Mutating a nanobody against an ArpU family phage transcriptional regulator

The target, an ArpU family regulator from Paenibacillaceae (possibly a single domain of it): MALAWDRYEGQVELFPVATVEEIRAAKSLLSRYRRMQSVVEDIERNGLDGIAPKALARYNAYKLKLQRTDRAIRLIQNEEIRRMIELRYINGLSYTTTVERFYWHRSTVDRKINRGIEAVANTLQMWE

The starting nanobody (VHH): EVQLVESGGGQVETGGSLRLSCQASGSNADKYNMAWFRQRPGKEREFVATIVNVEDLKTYGSSVKGRFTISRDNAKSTVYLQMNSLKPEDTAVYYCYAYLDDDDSWGQGTQVTVSS

Here is the predicted structure of the unmutated complex.
């Protein structure tokens, strides 16, 4: 019980853990989140009435990725790790600024962020 | 190749309702995302609504949001457009559109006429 709980900072995974490639993909997705969100928001701000059919496909692909990423972040069981991921990737704080917000050693923040990325990856692969 | 057949168009008075149907057939028809576009007299074809096959994600054009509802019956490979509170400005040929990756297909269109 305690060992399984501590493995993921209070997160228990019921499915096989993500591969190295899936973790890398999750990190890439998180790193692109703000850019994808900006594109979706710009399209929505200008309105979809004139959207070209092929652009519609791209718009919906980004929206789906954002929705799945949001859900994966919300499913991070450790509140502190979830907040670190939100600050770093959703709010776009630099790594240095994120470290400063938590009054932790850099190495501790590094470890917790990596755990958060792994948790997101584990959740995203279950949606496949 | 997916083939699309629209139905349910017609004439209705302002404030009325209509329900359009678009039946998709062909291999992998149930995997396509579906959309409605319309072409009003003298105007370019414009987006009305879409429903994405995954997650049932729905998006609407600004002029129809709150009045139109898109829905899907995957077992029948059919998408519906419920059009409520119709206005003369909604008069158009309504086209069903199916898209998946780089593949897409159009229906032949169904006329909707909203009289004052």
């Amino acid at each position: 019980m305690a060992l399984a709980w501590d493995r993921y900072e209070g997160q228990v995974e019921l499915f096989p853990v993500a591969t190295v490639e899936e973790i890398r993909a999750a990190k890439s997705l998180l790193s692109r989140y703000r850019r994808m969100q900006s594109v979706v928001e710009d399209i929505e701000r200008n309105g979809l009435d004139g959207i070209a059919p092929k652009a519609l496909a791209r718009y919906n692909a980004y929206k789906l990725k954002l929705q799945r990423t949001d859900r994966a972040i919300r499913l991070i069981q450790n509140e502190e790790i979830r907040r670190m991921i939100e600050l770093r990737y959703i709010n776009g704080l630099s790594y240095t600024t994120t470290v400063e917000r938590f009054y932790w050693h850099r190495s501790t923040v590094d470890r917790k962020i990596n755990r958060g990325i792994e948790a997101v990856a584990n959740t995203l692969q279950m949606w496949e | 190749e997916v083939q699309l057949v629209e139905s349910g168009g017609g004439q209705v008075e302002t404030g009325g309702s209509l329900r359009l149907s678009c039946q998709a057939s062909g291999s992998n028809a149930d995997k396509y995302n579906m959309a409605w576009f319309r072409q009003r007299p003298g105007k370019e074809r414009e987006f009305v609504a879409t429903i994405v096959n995954v997650e049932d994600l729905k998006t609407y054009g600004s002029s129809v949001k709150g009045r139109f509802t898109i829905s899907r019956d995957n077992a029948k490979s059919t998408v519906y457009l419920q059009m409520n509170s119709l206005k003369p400005e909604d008069t158009a040929v309504y086209y069903c559109y199916a898209y998946l990756d780089d593949d897409d297909s159009w229906g032949q269109g169904t006329q909707v006429t909203v009289s004052s």

The site is a helical stretch of the target and the loop just before it. Residues are numbered sequentially along each chain, not by an antibody scheme. At one end, binder F37, Y97 and W106 gather around target P53, while binder F47 lies against target L48, I51 and L56. Target D49 forms hydrogen bonds with binder S62 and the backbone of binder F47. In the middle, binder V52 and Y99 meet target N60. At the far end, CDR2 reaches target K63 and L64, and its E55 forms salt bridges with target R68 and R71.

All structures and effects on binding described here come from a computational model, and none is measured. Each step is compared with the baseline, the best design up to that point.

Step 1 makes T59F in CDR2, and the variant ranks lower. The threonine rests against target L48 and Y59. With phenylalanine the binder cannot be placed reliably, so there are no new contacts to read. The ring may be too large for the space the threonine occupies.

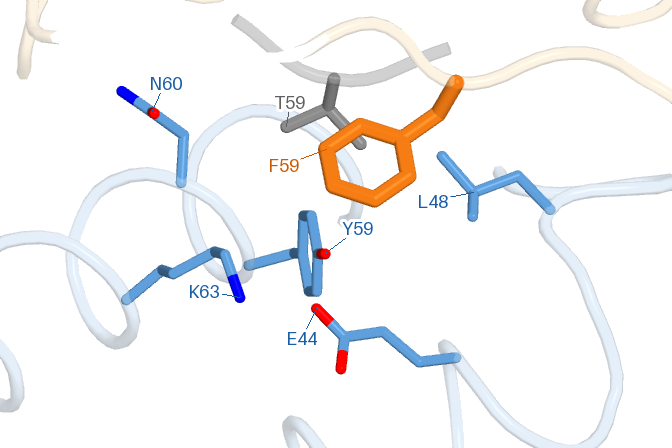
Binder T59F near target L48, Y59, N60 and K63, with the old side chain gray, the new one orange and target residues blue. The close-ups each come from a single predicted structure, whose polar contacts are dashed; the discussion ignores those that don't recur across predictions.

Step 2, Y97R in CDR3, is a predicted loss. The tyrosine lies against target P53, a common and favorable pairing of an aromatic ring with proline. Arginine substitutes a flexible, charged chain for that ring, and the modelled complex becomes uncertain.

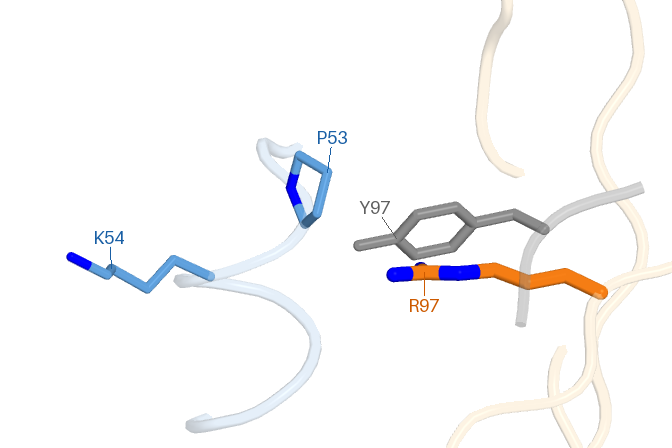
Binder Y97R beside target P53 and K54.

In step 3, the CDR3 mutation Y99F is predicted to be neutral and is not kept. The tyrosine contacts target L56 and A57 and hydrogen-bonds to target N60, whereas phenylalanine rests on A57 and N60 without that bond. The backbone bond between binder F47 and target D49 also disappears. The hydroxyl seems dispensable as long as the ring remains.

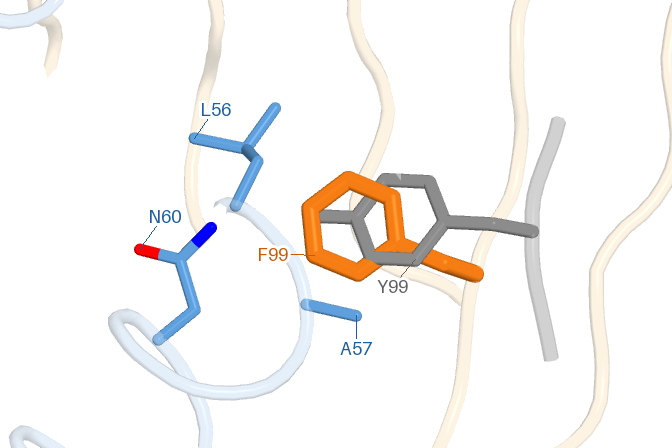
Binder Y99F with target L56, A57 and N60.

Step 4 tries Y97Q, which comes out behind in the prediction. The ring contact with target P53 gives way to a complex with no dependable arrangement. Glutamine is uncharged, so the charge of arginine is unlikely to be the whole explanation for step 2.

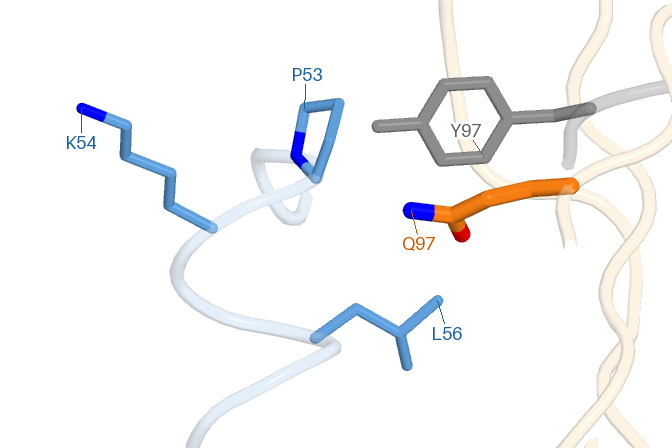
Binder Y97Q near target P53, K54 and L56.

Y97K, in step 5, is expected to reduce affinity. Lysine has a long aliphatic stem but no flat face to offer target P53, and again the binder finds no convincing position. Nearby target K54 might repel it, but loss of the ring is what these mutations share.

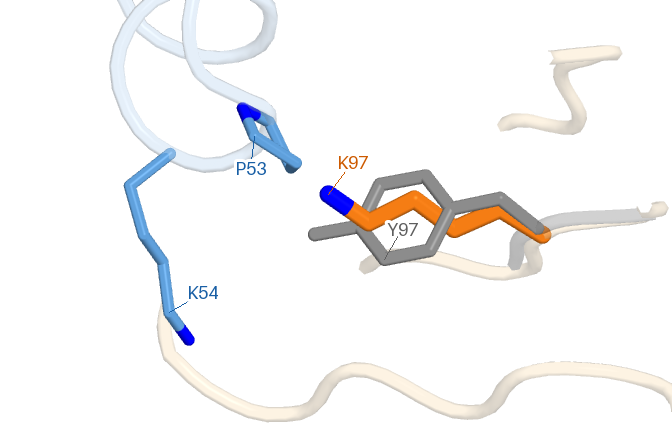
Binder Y97K, overlaid on the baseline pose, with target P53 and K54.

Step 6 makes V52I in CDR2 and ranks about level, leaving the starting design as the baseline. Isoleucine sits against target N60 just as valine does, while binder V54 loses its contact with target L64. The extra carbon appears to be tolerated without finding a new partner.

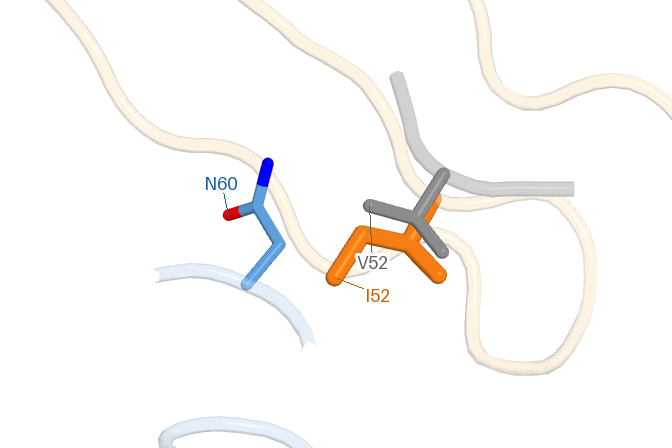
Binder V52I next to target N60.

Step 7, L57I in CDR2, is a predicted gain. The leucine lies against target K63, whereas the isoleucine only grazes target Q67. Binder F47 loses its backbone bond to target D49, and binder V54 loses contact with target L64. These contacts do not explain the gain, though branching closer to the backbone may favor the local conformation. L57I enters the baseline.

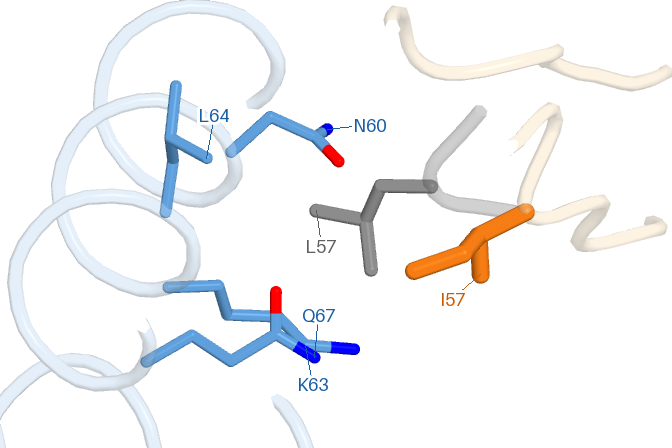
Binder L57I among target N60, K63, L64 and Q67.

Step 8 combines V52D and T59S in CDR2 with Y99K in CDR3, and ranks far lower. In the baseline, binder V52 meets target N60, binder T59 meets target L48, and binder Y99 covers target L56, A57 and N60, with a hydrogen bond to N60. The variant has no trustworthy placement. Stripping away nonpolar surface while adding charges at the center of the site is a plausible cause, but no single mutation can be blamed.

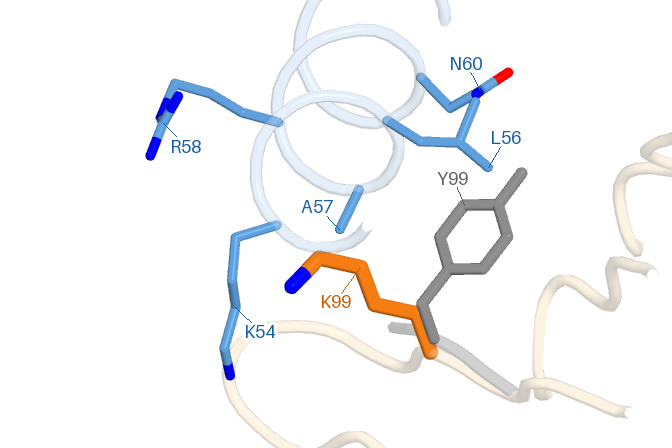
Binder Y99K, overlaid on the baseline pose, near target L56, A57 and N60.

In step 9, Y97N is predicted to be strongly deleterious. Asparagine is short and polar, probably unable to cover target P53 as tyrosine does, and the model settles on no clear complex. Together with arginine, glutamine and lysine, it suggests that a polar side chain is a poor substitute for this ring.

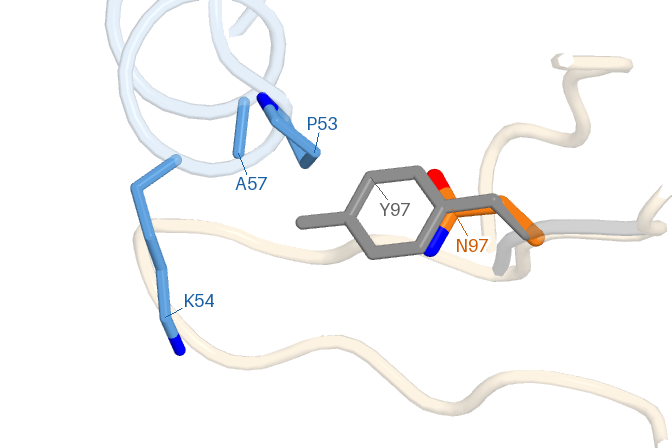
Binder Y97N, overlaid on the baseline pose, with target P53, K54 and A57.

Step 10 introduces N33F in CDR1, which is expected to enhance affinity. The asparagine has no lasting contact with the target, while phenylalanine lies across target N60, A61 and L64. Around it, binder T50 gains a hydrogen bond to target N60, binder V52 reaches target L64, and binder I57 meets target K63. Binder Y99 gives up its contact with target L56 and its bond to N60. The ring likely helps by burying nonpolar helix surface, and N33F joins L57I in the baseline.

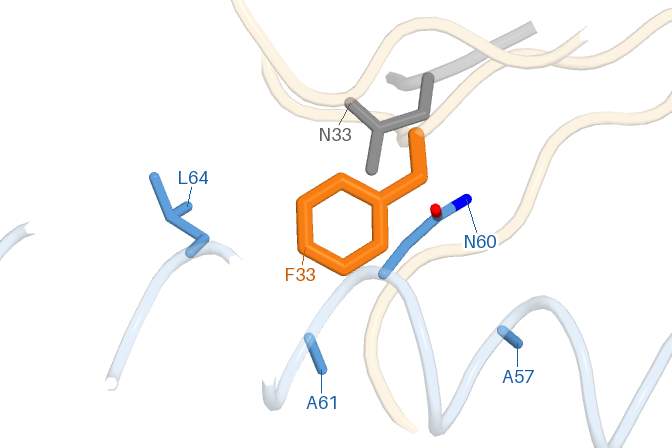
Binder N33F with target A57, N60, A61 and L64.

Step 11 brings together A35Y in CDR1, E55G in CDR2 and Y99S in CDR3, for a predicted loss. Binder A35 only brushes target L56, whereas the new tyrosine contacts target L56, A57 and N60 and hydrogen-bonds to N60. Meanwhile, glycine trades the salt bridge with target R71 for a faint contact with target Q67, serine scarcely reaches target A57, and binder T50 leaves target L56. The added ring may fail to repay these losses or may itself crowd its neighbors. The combination cannot tell these apart.

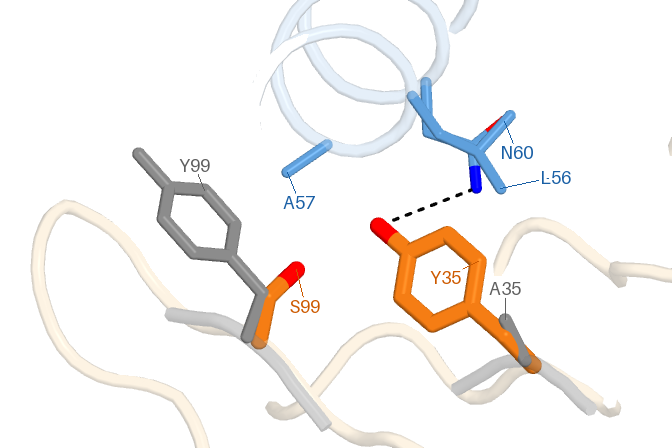
Binder A35Y and Y99S beside target L56, A57 and N60.

Step 12, with T50Q in CDR2 and Y97V and D104T in CDR3, comes out far behind in the prediction. Glutamine keeps the hydrogen bond to target N60 but not the contact with target L56. Valine fails to hold target P53, and threonine replaces a salt bridge to target K54 with a slight touch on target A57. The binder shifts: its Y99 gains target L56, but its F33 leaves target A61 and its V52 leaves target N60 and L64. The result fits the other losses at binder position 97, although Y97V is not isolated here.

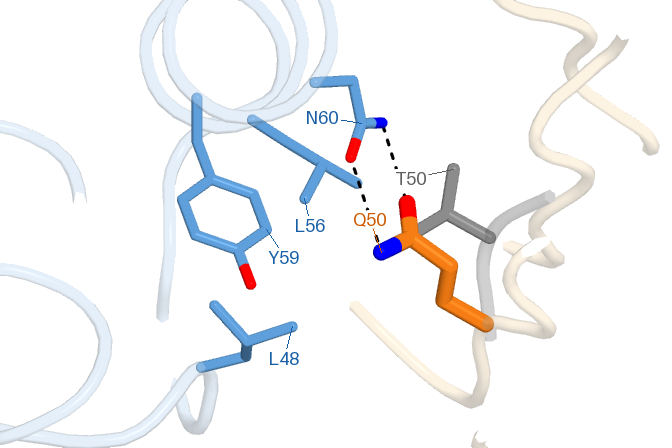
Binder T50Q among target L48, L56, Y59 and N60.

Y32F in CDR1, step 13, leaves the ranking essentially unchanged and is not kept. Neither ring makes a persistent contact with the target, so removing the hydroxyl presumably changes little at the interface.

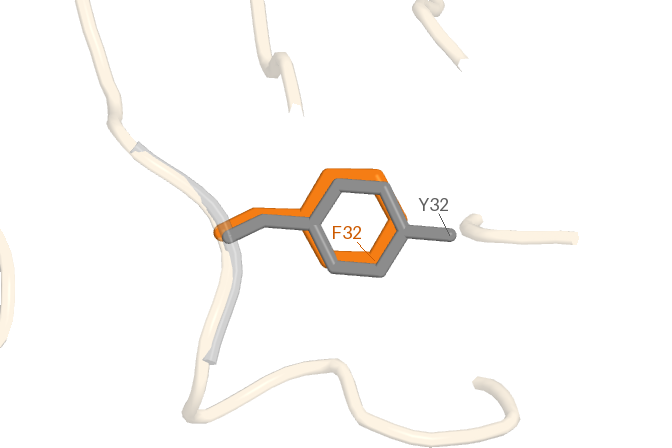
Binder Y32F, with no target residue close enough to be drawn.

Step 14 makes V54S in CDR2, which is predicted to be neutral. In this baseline the valine has no stable partner on the target, and serine only skims target L64 and R68. The position appears peripheral, and the valine stays.

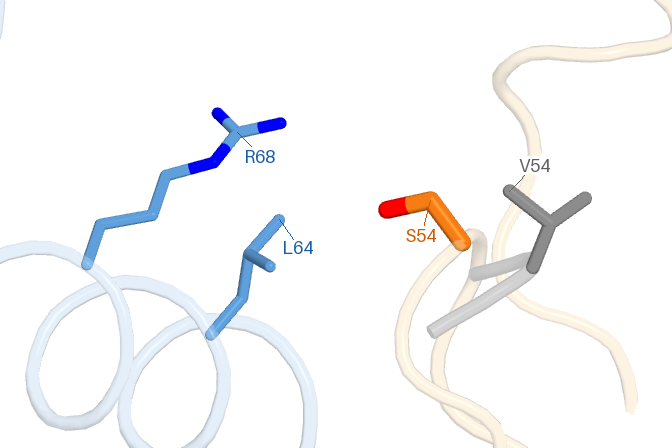
Binder V54S near target L64 and R68.

Step 15 repeats Y99F, now alongside L57I and N33F, and ranks on a par with the baseline. The tyrosine rests on target A57, while phenylalanine contacts both A57 and N60, and binder T59 gains a hydrogen bond to target Y59. As in step 3, either ring seems to serve, and the tyrosine is retained.

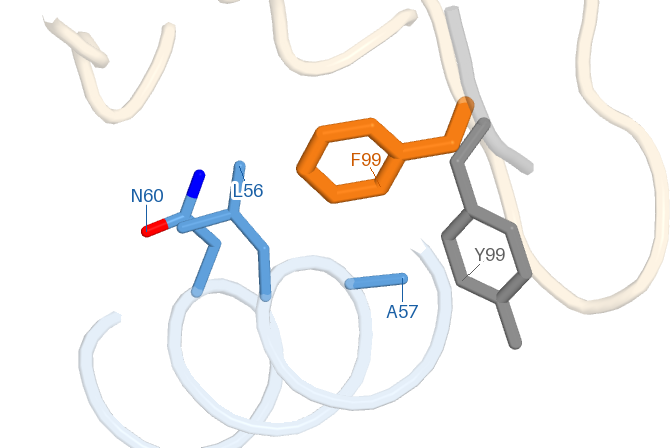
Binder Y99F beside target L56, A57 and N60.

Step 16 combines Y32F in CDR1 with N53I and E55A in CDR2, and is predicted to be strongly beneficial. Unlike the tyrosine it replaces, binder F32 lies on target N60, A61 and L64, while binder F33 moves from A61 and L64 to target L56 and A57. Binder position 53 has no sustained target contact before or after. Alanine gives up the salt bridge to target R71 and lightly touches target L64 and Q67. Binder E46 also comes near the like charge of target D49. The neighboring rings now cover more of the helix, which may outweigh these electrostatic costs. Since Y32F alone is neutral, the gain appears to need one or both CDR2 mutations, perhaps through a rearrangement of the loops. All three are kept.

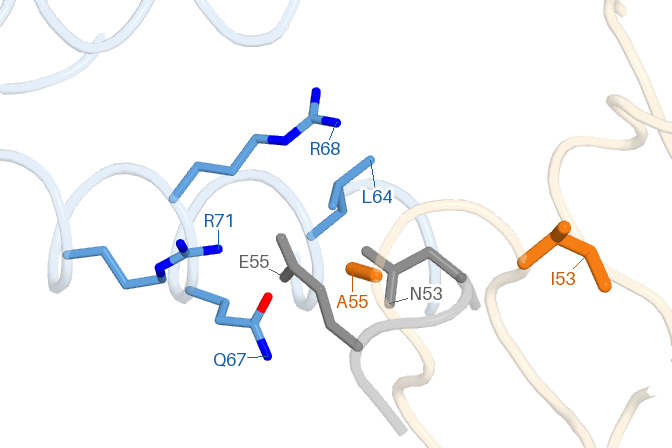
Binder E55A and N53I with target L64, Q67, R68 and R71.

The best design overall carries Y32F, N33F, N53I, E55A and L57I. It ranks far higher than the start, and its interface is predicted with confidence.

Its sequence: EVQLVESGGGQVETGGSLRLSCQASGSNADKFFMAWFRQRPGKEREFVATIVIVADIKTYGSSVKGRFTISRDNAKSTVYLQMNSLKPEDTAVYYCYAYLDDDDSWGQGTQVTVSS

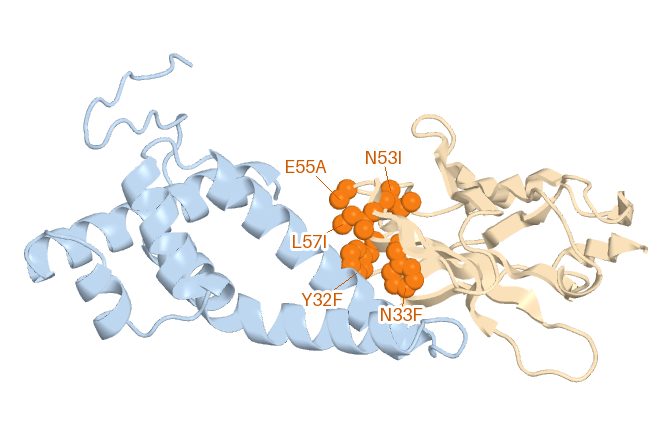
The whole final complex, with the target pale blue, the binder pale orange and side chains that differ from the start as orange spheres.

For this target, the predictions favor a binder that lays aromatic and other nonpolar side chains along the helix from P53 to L64. Binder F37, Y97 and W106 surround target P53, binder F47 covers target L48, I51 and L56, and phenylalanines at binder positions 32 and 33 span target L56, A57, N60, A61 and L64. Binder position 99 accepts tyrosine or phenylalanine against target A57. Compact branched residues suit CDR2: valine or isoleucine at 52, isoleucine at 57, and threonines at 50 and 59, which combine packing with hydrogen bonds to target N60 and Y59. Binder S62 and the F47 backbone hold target D49, while the salt bridge from binder position 55 can be spared in the best design.

The predictions disfavor replacing binder Y97 with polar or charged residues and placing a bulky ring at binder position 59. Combinations that remove the ring at binder position 97 or 99 also rank lower, including one that adds charges beside target N60, though the share of each mutation in those losses is unresolved.